The starting design is a 64-residue helical minibinder, modelled against mitochondrial inner membrane protease subunit 2 from Rhabditida.

Target sequence, which may be one domain of the protein: MLRFVARMASSVCVAVTAFDVVGHPAVVTGASMSPTLEGSDARWWHRDMVWLTPRRIRSPYIGDIITFVSPREPDKVHIKRVTALEGDIDFRPKYRNEFMLVPKGCCWMESDNPENACDSNVYGPVSIGLMKNRATHIIWPPNRWKHLSAK

Starting binder sequence: SEKLAKQDLWYLYSMEFGPDYEDIEEFKEYLKENYPDLFEKIGDEKFDEYIKEFREKVAKQLNQ

Here is the predicted structure of the unmutated complex.
């Protein structure tokens, strides 16, 4: 009896640890990544659900969709697409009419929704140190299942 | 305004030094030298309070 309970507890601990390393599901909230991610419906079960992973969060690629701590408010979290990396010299932000240099240790983050520009066009580059997770897939609803790749 | 100054402080801290930067006195001296108007708006006591708040909040978010 005790050995069985210990094995059950160990299996739960291993599964929880693997889940934390591999990732976890999250419901999309807001319209900033529309139409790529749909999260504005008041009924949470109608919103997209994505898979979030901490893997490769410190080495983002252009096109990655990333959750990060707001550079305006440290208790808020945003989800945006990486559109430029540090050292990109030919980068021109979507809503600024000038070329910009992304500082070391930062990325430029932009909304996919043209009706929503509350992103790096408003608050500037985002430190990689603020990044939480990378969205890899839409996993719900079933008719929207797909891998979220670079655009 | 004080709210805008707090937001500017958070941005400078998170951007220039990083949200896990530990030498707060170095950041304070950087701010005094490079952004004296912002430091004067905030004040020394409120500066310490805001940085403590920022570190607590961001640590909570990144550890979730």
């Amino acid at each position: 009896m005790l050995r069985f309970v210990a094995r059950m507890a160990s299996s739960v601990c291993v599964a929880v640890t693997a889940f934390d390393v591999v990732g976890h599901p999250a419901v999309v909230t807001g319209a900033s990544m529309s139409p790529t991610l749909e999260g504005s419906d008041a009924r949470w079960w109608h919103r997209d659900m994505v898979w979030l992973t901490p893997r490769r969060i410190r080495s983002p690629y252009i096109g990655d969709i990333i959750t990060f701590v707001s550079p305006r408010e440290p208790d808020k979290v945003h989800i945006k697409r990486v559109t430029a990396l540090e050292g990109d010299i030919d980068f021109r932000p979507k809503y600024r009419n000038e070329f910009m240099l992304v500082p070391k240790g930062c990325c430029w983050m932009e909304s996919d929704n043209p009706e929503n520009a509350c992103d790096s066009n408003v608050y500037g580059p985002v430190s990689i140190g603020l990044m939480k997770n990378r969205a890899t897939h839409i996993i719900w609803p079933p008719n929207r299942w797909k891998h979220l790749s670079a655009k | 305004s004080e709210k805008l100054a707090k937001q500017d402080l958070w941005y400078l801290y998170s951007m220039e030094f990083g949200p896990d930067y530990e030498d707060i006195e170095e950041f304070k001296e950087y701010l005094k030298e490079n952004y004296p108007d912002l430091f004067e708006k905030i004040g020394d006591e409120k500066f310490d309070e805001y940085i403590k708040e920022f570190r607590e909040k961001v640590a909570k978010q990144l550890n979730q």

The binder meets the target mainly through helices 1 and 4. On helix 1, W10 lies against target residues P71 to P74 and L130, and hydrogen bonds to the backbone of S70 and P71. Binder Y11, S14 and M15 touch target P71, L130 and the C106/P125 pair, respectively, while P19 in the following loop rests on target G129 and L130. On helix 4, F54 and K57 cover target P74, K57 and Q61 engage target D75, and Q61 and L62 meet target V69.

All structures here are model-generated, and every effect on binding is a prediction from those interfaces rather than a measurement. Each change is made to the working design, the best one so far.

## Design 1: L62A

What happens when L62A shortens a side chain near the end of binder helix 4?

Result: The design is predicted to bind far worse. L62 sits against target V69, and with alanine the binder has no reliable placement. A lone methyl group probably cannot reach across to that hydrophobic partner, so leucine stays.

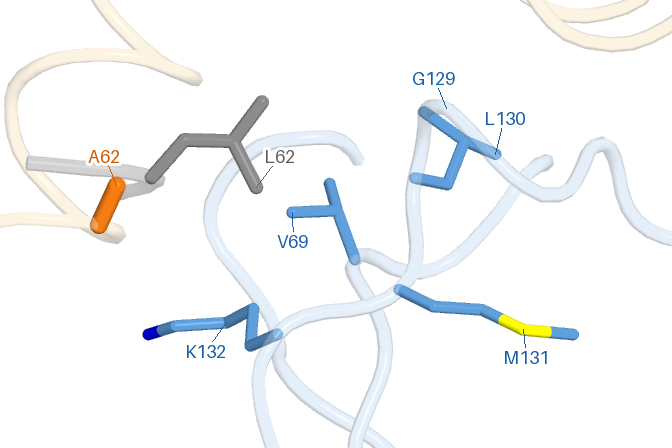
L62A is shown with the old side chain in gray, the new one in orange, and target residues including V69, L130 and K132 in blue. Here and below, any dashes link polar atoms that lie close in one sampled model; a bond that most other predictions lack is treated as absent in the text.

## Design 2: Q7R+F54E

How does Q7R+F54E fare, adding a positive charge to helix 1 and a negative one to helix 4?

Result: It ranks far worse and is dropped. Binder Q7 only grazes target R72 and E73, while F54 covers target P74; the variant's position is uncertain. Arginine might be repelled by R72, and glutamate is a poor cover for a proline ring, but the two effects cannot be separated.

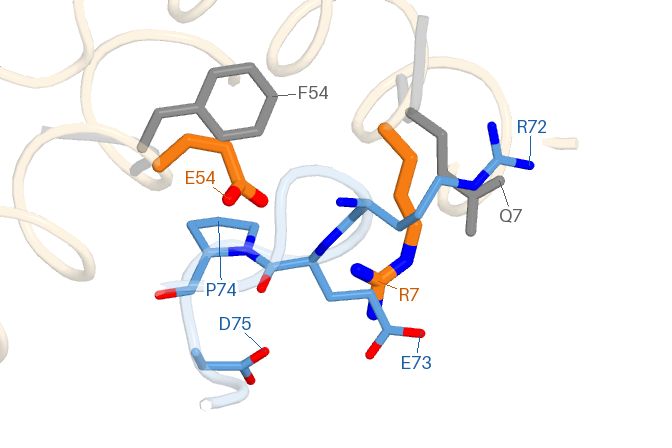
Q7R+F54E is laid onto the earlier design's pose beside target R72, E73, P74 and D75.

## Design 3: L62Q

What does L62Q, a longer and polar replacement, do on helix 4?

Result: The change is computed to be unfavorable, though less so than alanine. No dependable pose emerges. Glutamine's methylene groups may partly imitate leucine against target V69, but its amide is a poor match for valine.

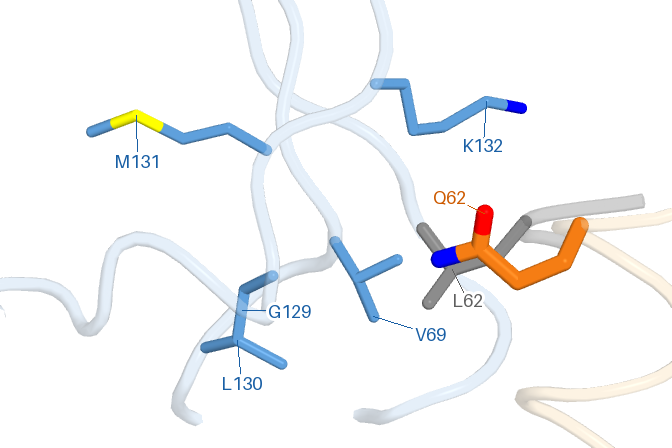
L62Q appears near target V69, L130 and K132.

## Design 4: F54I

How does the binder respond to F54I, which makes a helix 4 aromatic residue aliphatic?

Result: It is expected to be a weaker binder. The contact between F54 and target P74 gives way to an uncertain arrangement. Aromatic faces stack well on proline, so hydrophobicity alone seems insufficient here.

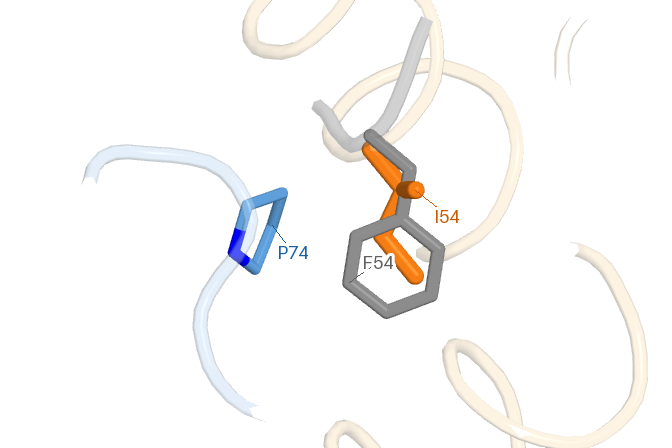
F54I is shown beside target P74.

## Design 5: K57Y

What follows when K57Y exchanges a charge on helix 4 for an aromatic ring?

Result: This is predicted to impair binding severely. K57 lies along target P74 and D75 and forms a salt bridge with D75, whereas the variant cannot be placed with confidence. Losing the charge pair is a likely cause, and the rigid ring may also fit poorly.

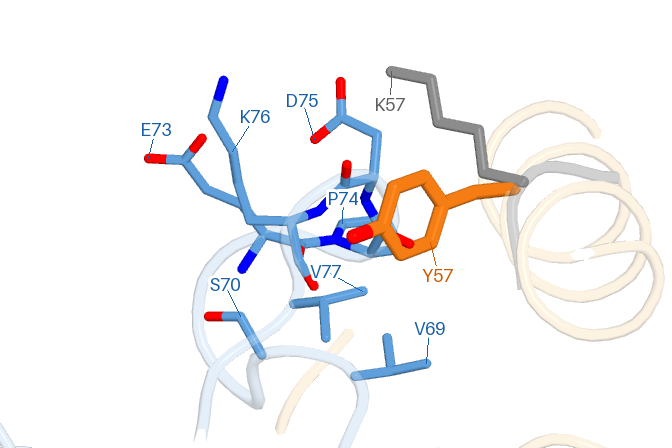
K57Y is laid onto the earlier design's pose near target P74, D75 and K76.

## Design 6: L62N

How does L62N, a polar residue of roughly leucine's shape, compare with the working design?

Result: It ranks far worse, again without a trustworthy pose. Together, alanine, glutamine and asparagine suggest that the contact with target V69 needs both reach and nonpolar surface. The starting sequence remains the working design.

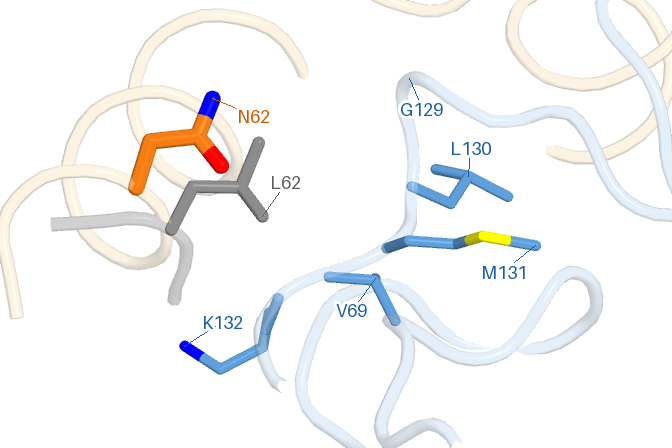
L62N is drawn with target V69, L130 and K132.

## Design 7: F47L

What is the effect of F47L, a smaller hydrophobic residue earlier in helix 4?

Result: F47L is predicted to improve binding and is carried forward. Neither residue makes steady contact with the target, yet helix 1 contacts shift. Binder Q7 gains target R72, and Y11 gains target Y123 and G124. Meanwhile binder W10 loses its packing against P71 and its hydrogen bonds to the target backbone. Repacking within the binder may alter how helix 1 is presented.

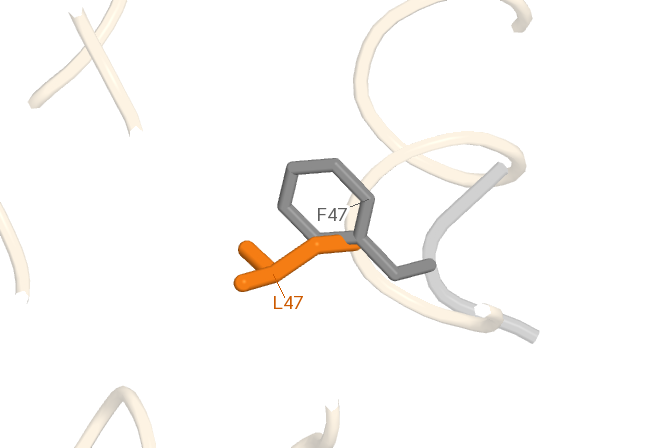
F47L is shown with no target residue close enough to draw.

## Design 8: S14N

What comes of S14N, a larger polar side chain on helix 1?

Result: The design is predicted to bind worse. S14 touches target L130, and its backbone hydrogen bonds to target S127. Asparagine keeps the first contact but loses the bond, perhaps because its bulk displaces the helix. A new salt bridge from binder D8 to target R72 apparently does not compensate.

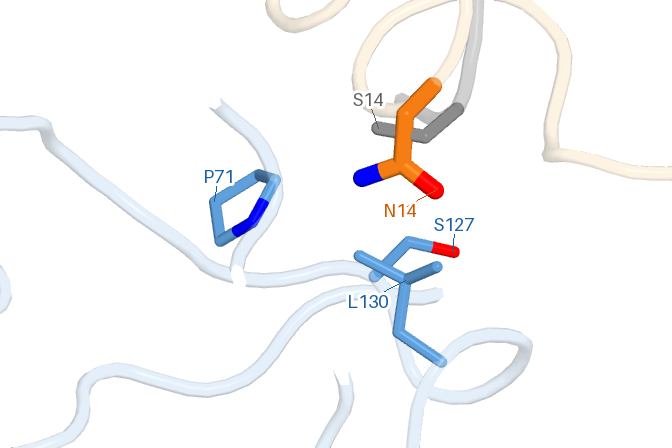
S14N appears among target P71, S127 and L130.

## Design 9: Q61L

How does Q61L fare, making the end of helix 4 more hydrophobic?

Result: It is computed to be unfavorable. Leucine retains contact with target V69 and the backbone's hydrogen bond to target K132, and adds packing on D75 and V77. However, it cannot make glutamine's hydrogen bond to the D75 backbone, which may matter more. Elsewhere, binder W10 regains its original backbone partners, while Q7 loses target R72 and Y11 loses target G124 and P125.

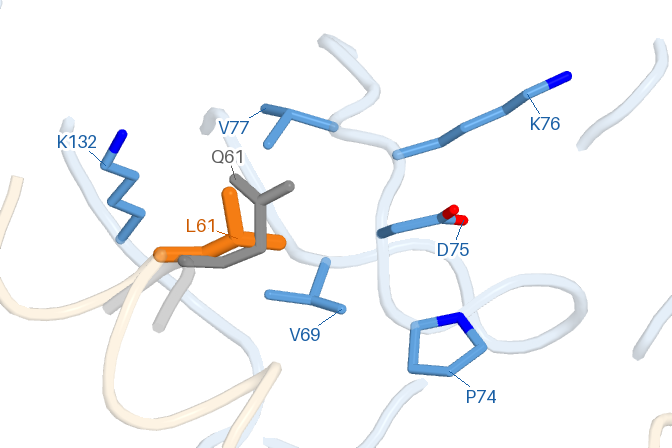
Q61L is shown near target V69, D75, V77 and K132.

## Design 10: S14Y

What happens when S14Y places an aromatic ring on helix 1?

Result: A much weaker binder is expected. Serine sits close to target S127 and L130, and the tyrosine variant has no well-defined placement. As with asparagine, limited room is a plausible explanation.

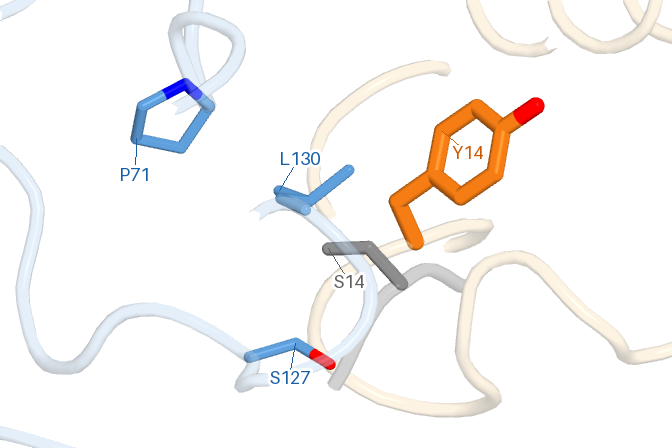
S14Y is drawn beside target P71, S127 and L130.

## Design 11: Q61W

How does helix 4 respond to the indole ring of Q61W?

Result: The design ranks far worse. Glutamine links target V69, D75 and K132, but with tryptophan the pose becomes unreliable. Both replacements at this position suggest that a slender, flexible hydrogen-bonding side chain suits it. The working design still carries only F47L.

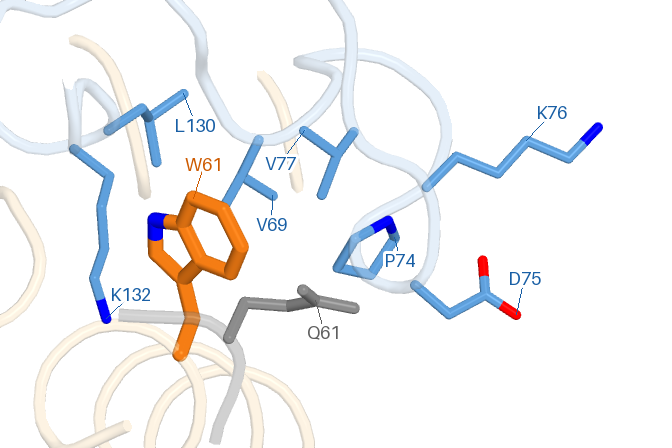
Q61W appears with target V69, D75, L130 and K132.

## Design 12: W10Y

What does W10Y, a swap between aromatic residues on helix 1, do?

Result: The variant is predicted to bind better and becomes the working design. Tyrosine keeps tryptophan's contact with target P74, and binder D8 gains a salt bridge with target R72. The smaller ring may let those charges approach while still covering the proline.

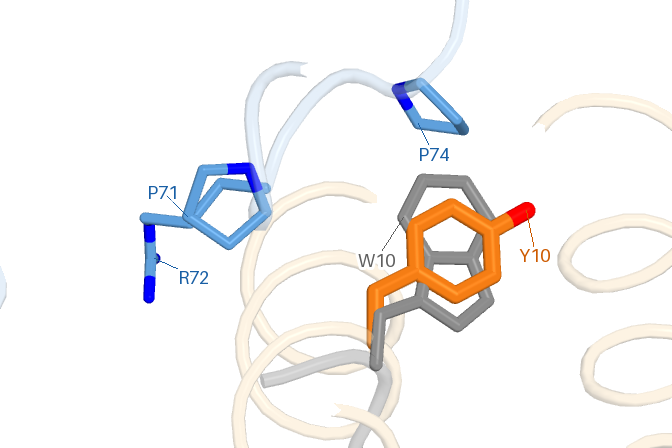
W10Y is shown against target P71, R72 and P74.

## Design 13: P19A

What follows from P19A in the loop after helix 1?

Result: It ranks about the same, and proline is retained. Alanine gives up proline's contacts with target G129 and L130, and binder S14 also loses L130. In exchange, binder Y10 reaches target R72 and M15 reaches target C106, so gains and losses may cancel.

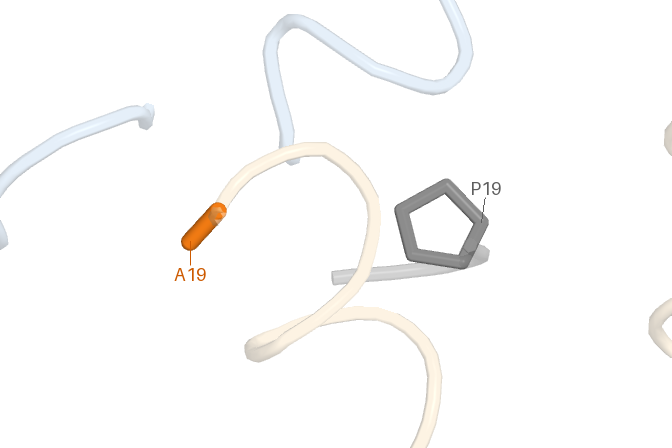
P19A is shown with the old binder laid onto the new pose and no target residue near enough to draw.

## Design 14: S14T

How does S14T fare, keeping the hydroxyl and adding a methyl group?

Result: It is predicted to impair binding. Threonine preserves both the contact with target L130 and the backbone bond to S127, so local contacts do not explain the outcome. Farther away, binder Q7 and D8 lose target R72 and Y11 loses target Y123, while Y10 gains target P71, R72 and a hydrogen bond to the S70 backbone. The extra bulk may nudge helix 1 into a less favorable position, and serine stays.

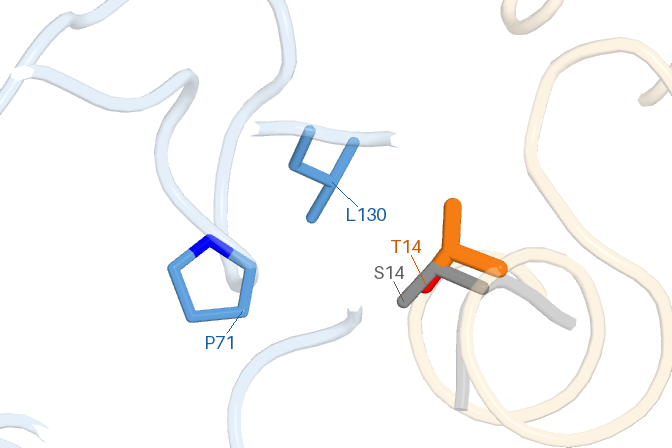
S14T appears beside target P71 and L130.

## Design 15: Y13F+M15V

What is the effect of Y13F+M15V, which trims two side chains on helix 1?

Result: The pair is computed to be favorable, and both changes are kept. Position 13 has no lasting target contact with either ring. M15 only brushes target P103, C106 and P125, whereas valine settles against C106; binder S14 loses its packing on target L130. A compact hydrophobic group may suit C106, but neither change can be credited alone.

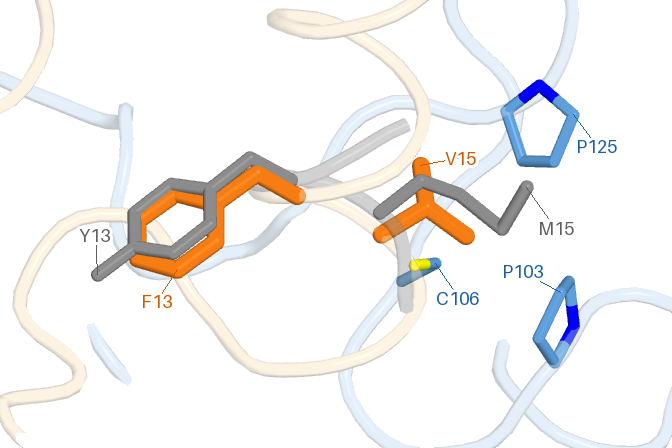
Y13F+M15V is drawn with target P103, C106 and P125.

## Design 16: E22D

What happens when E22D shortens an acidic residue in a binder loop?

Result: Predicted binding is essentially unchanged, so glutamate remains. Neither side chain engages the target steadily and the charge is preserved, which probably leaves the interface undisturbed.

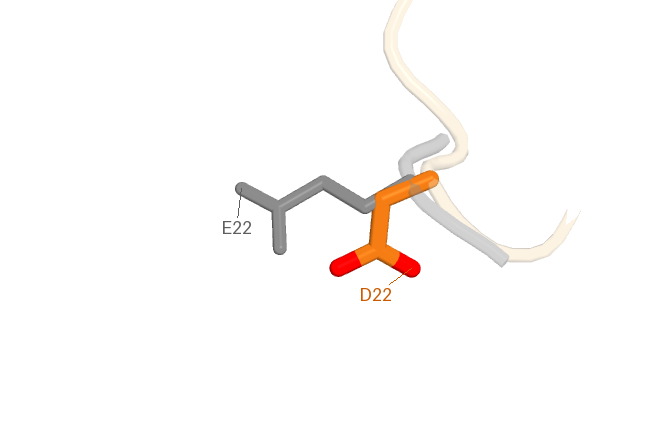
E22D is shown without any target residue in drawing range.

## Design 17: Y10W+V58I

How does Y10W+V58I compare, restoring tryptophan on helix 1 and enlarging a helix 4 side chain?

Result: It is predicted to bind far worse and is not kept. Beyond target P74, tryptophan adds P71, R72, L130 and hydrogen bonds to the S70 and P71 backbone. Isoleucine keeps valine's contact with target L130 and adds V69, while binder L62 loses V69. Design 12 already favors tyrosine, and isoleucine may compound the cost by displacing L62, although V58I is not tested alone.

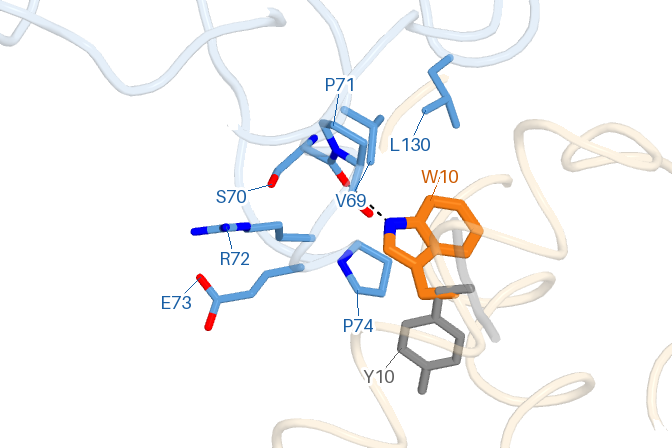
Y10W is shown near target S70, P71, R72, P74 and L130.

## What the predictions favor

The best design is design 15, carrying F47L+W10Y+Y13F+M15V. It ranks far better than the start and has a confidently predicted interface.

Final binder sequence: SEKLAKQDLYYLFSVEFGPDYEDIEEFKEYLKENYPDLFEKIGDEKLDEYIKEFREKVAKQLNQ

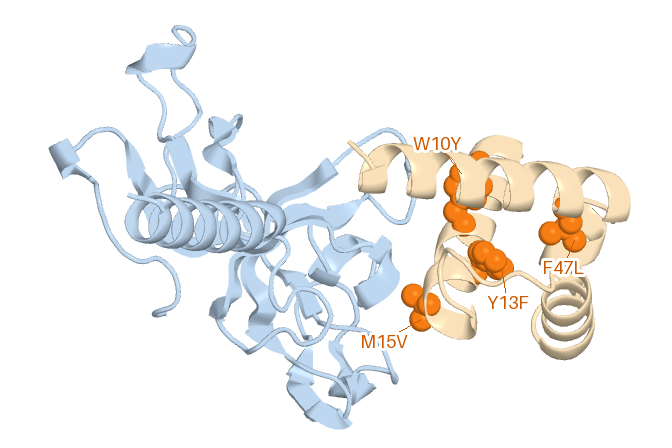
The final complex shows the target in pale blue and the binder in pale orange, with side chains that differ from the start as orange spheres.

On binder helix 1, the predictions favor tyrosine over tryptophan at position 10, against target P74, and a small serine at 14, whose backbone bonds to target S127. In the best design, binder Q7 and D8 engage target R72, Y11 covers target P71 and Y123 to P125 while bonding to the P125 backbone, and V15 meets target C106.

On helix 4, they favor an aromatic ring at 54 over target P74, a flexible positive side chain at 57 for target D75, glutamine at 61 for the D75 backbone, and leucine at 62 against target V69. Leucine at 47 is favored even without steady target contact, while the loop changes tried at 19 and 22 make little difference.

The predictions argue against enlarging binder position 14, making 62 small or polar, or trading the polar interactions of 57 and 61 for hydrophobic bulk. Extra contacts are no guarantee either: every variant in which position 10 regains a hydrogen bond to the target S70 backbone ranks worse.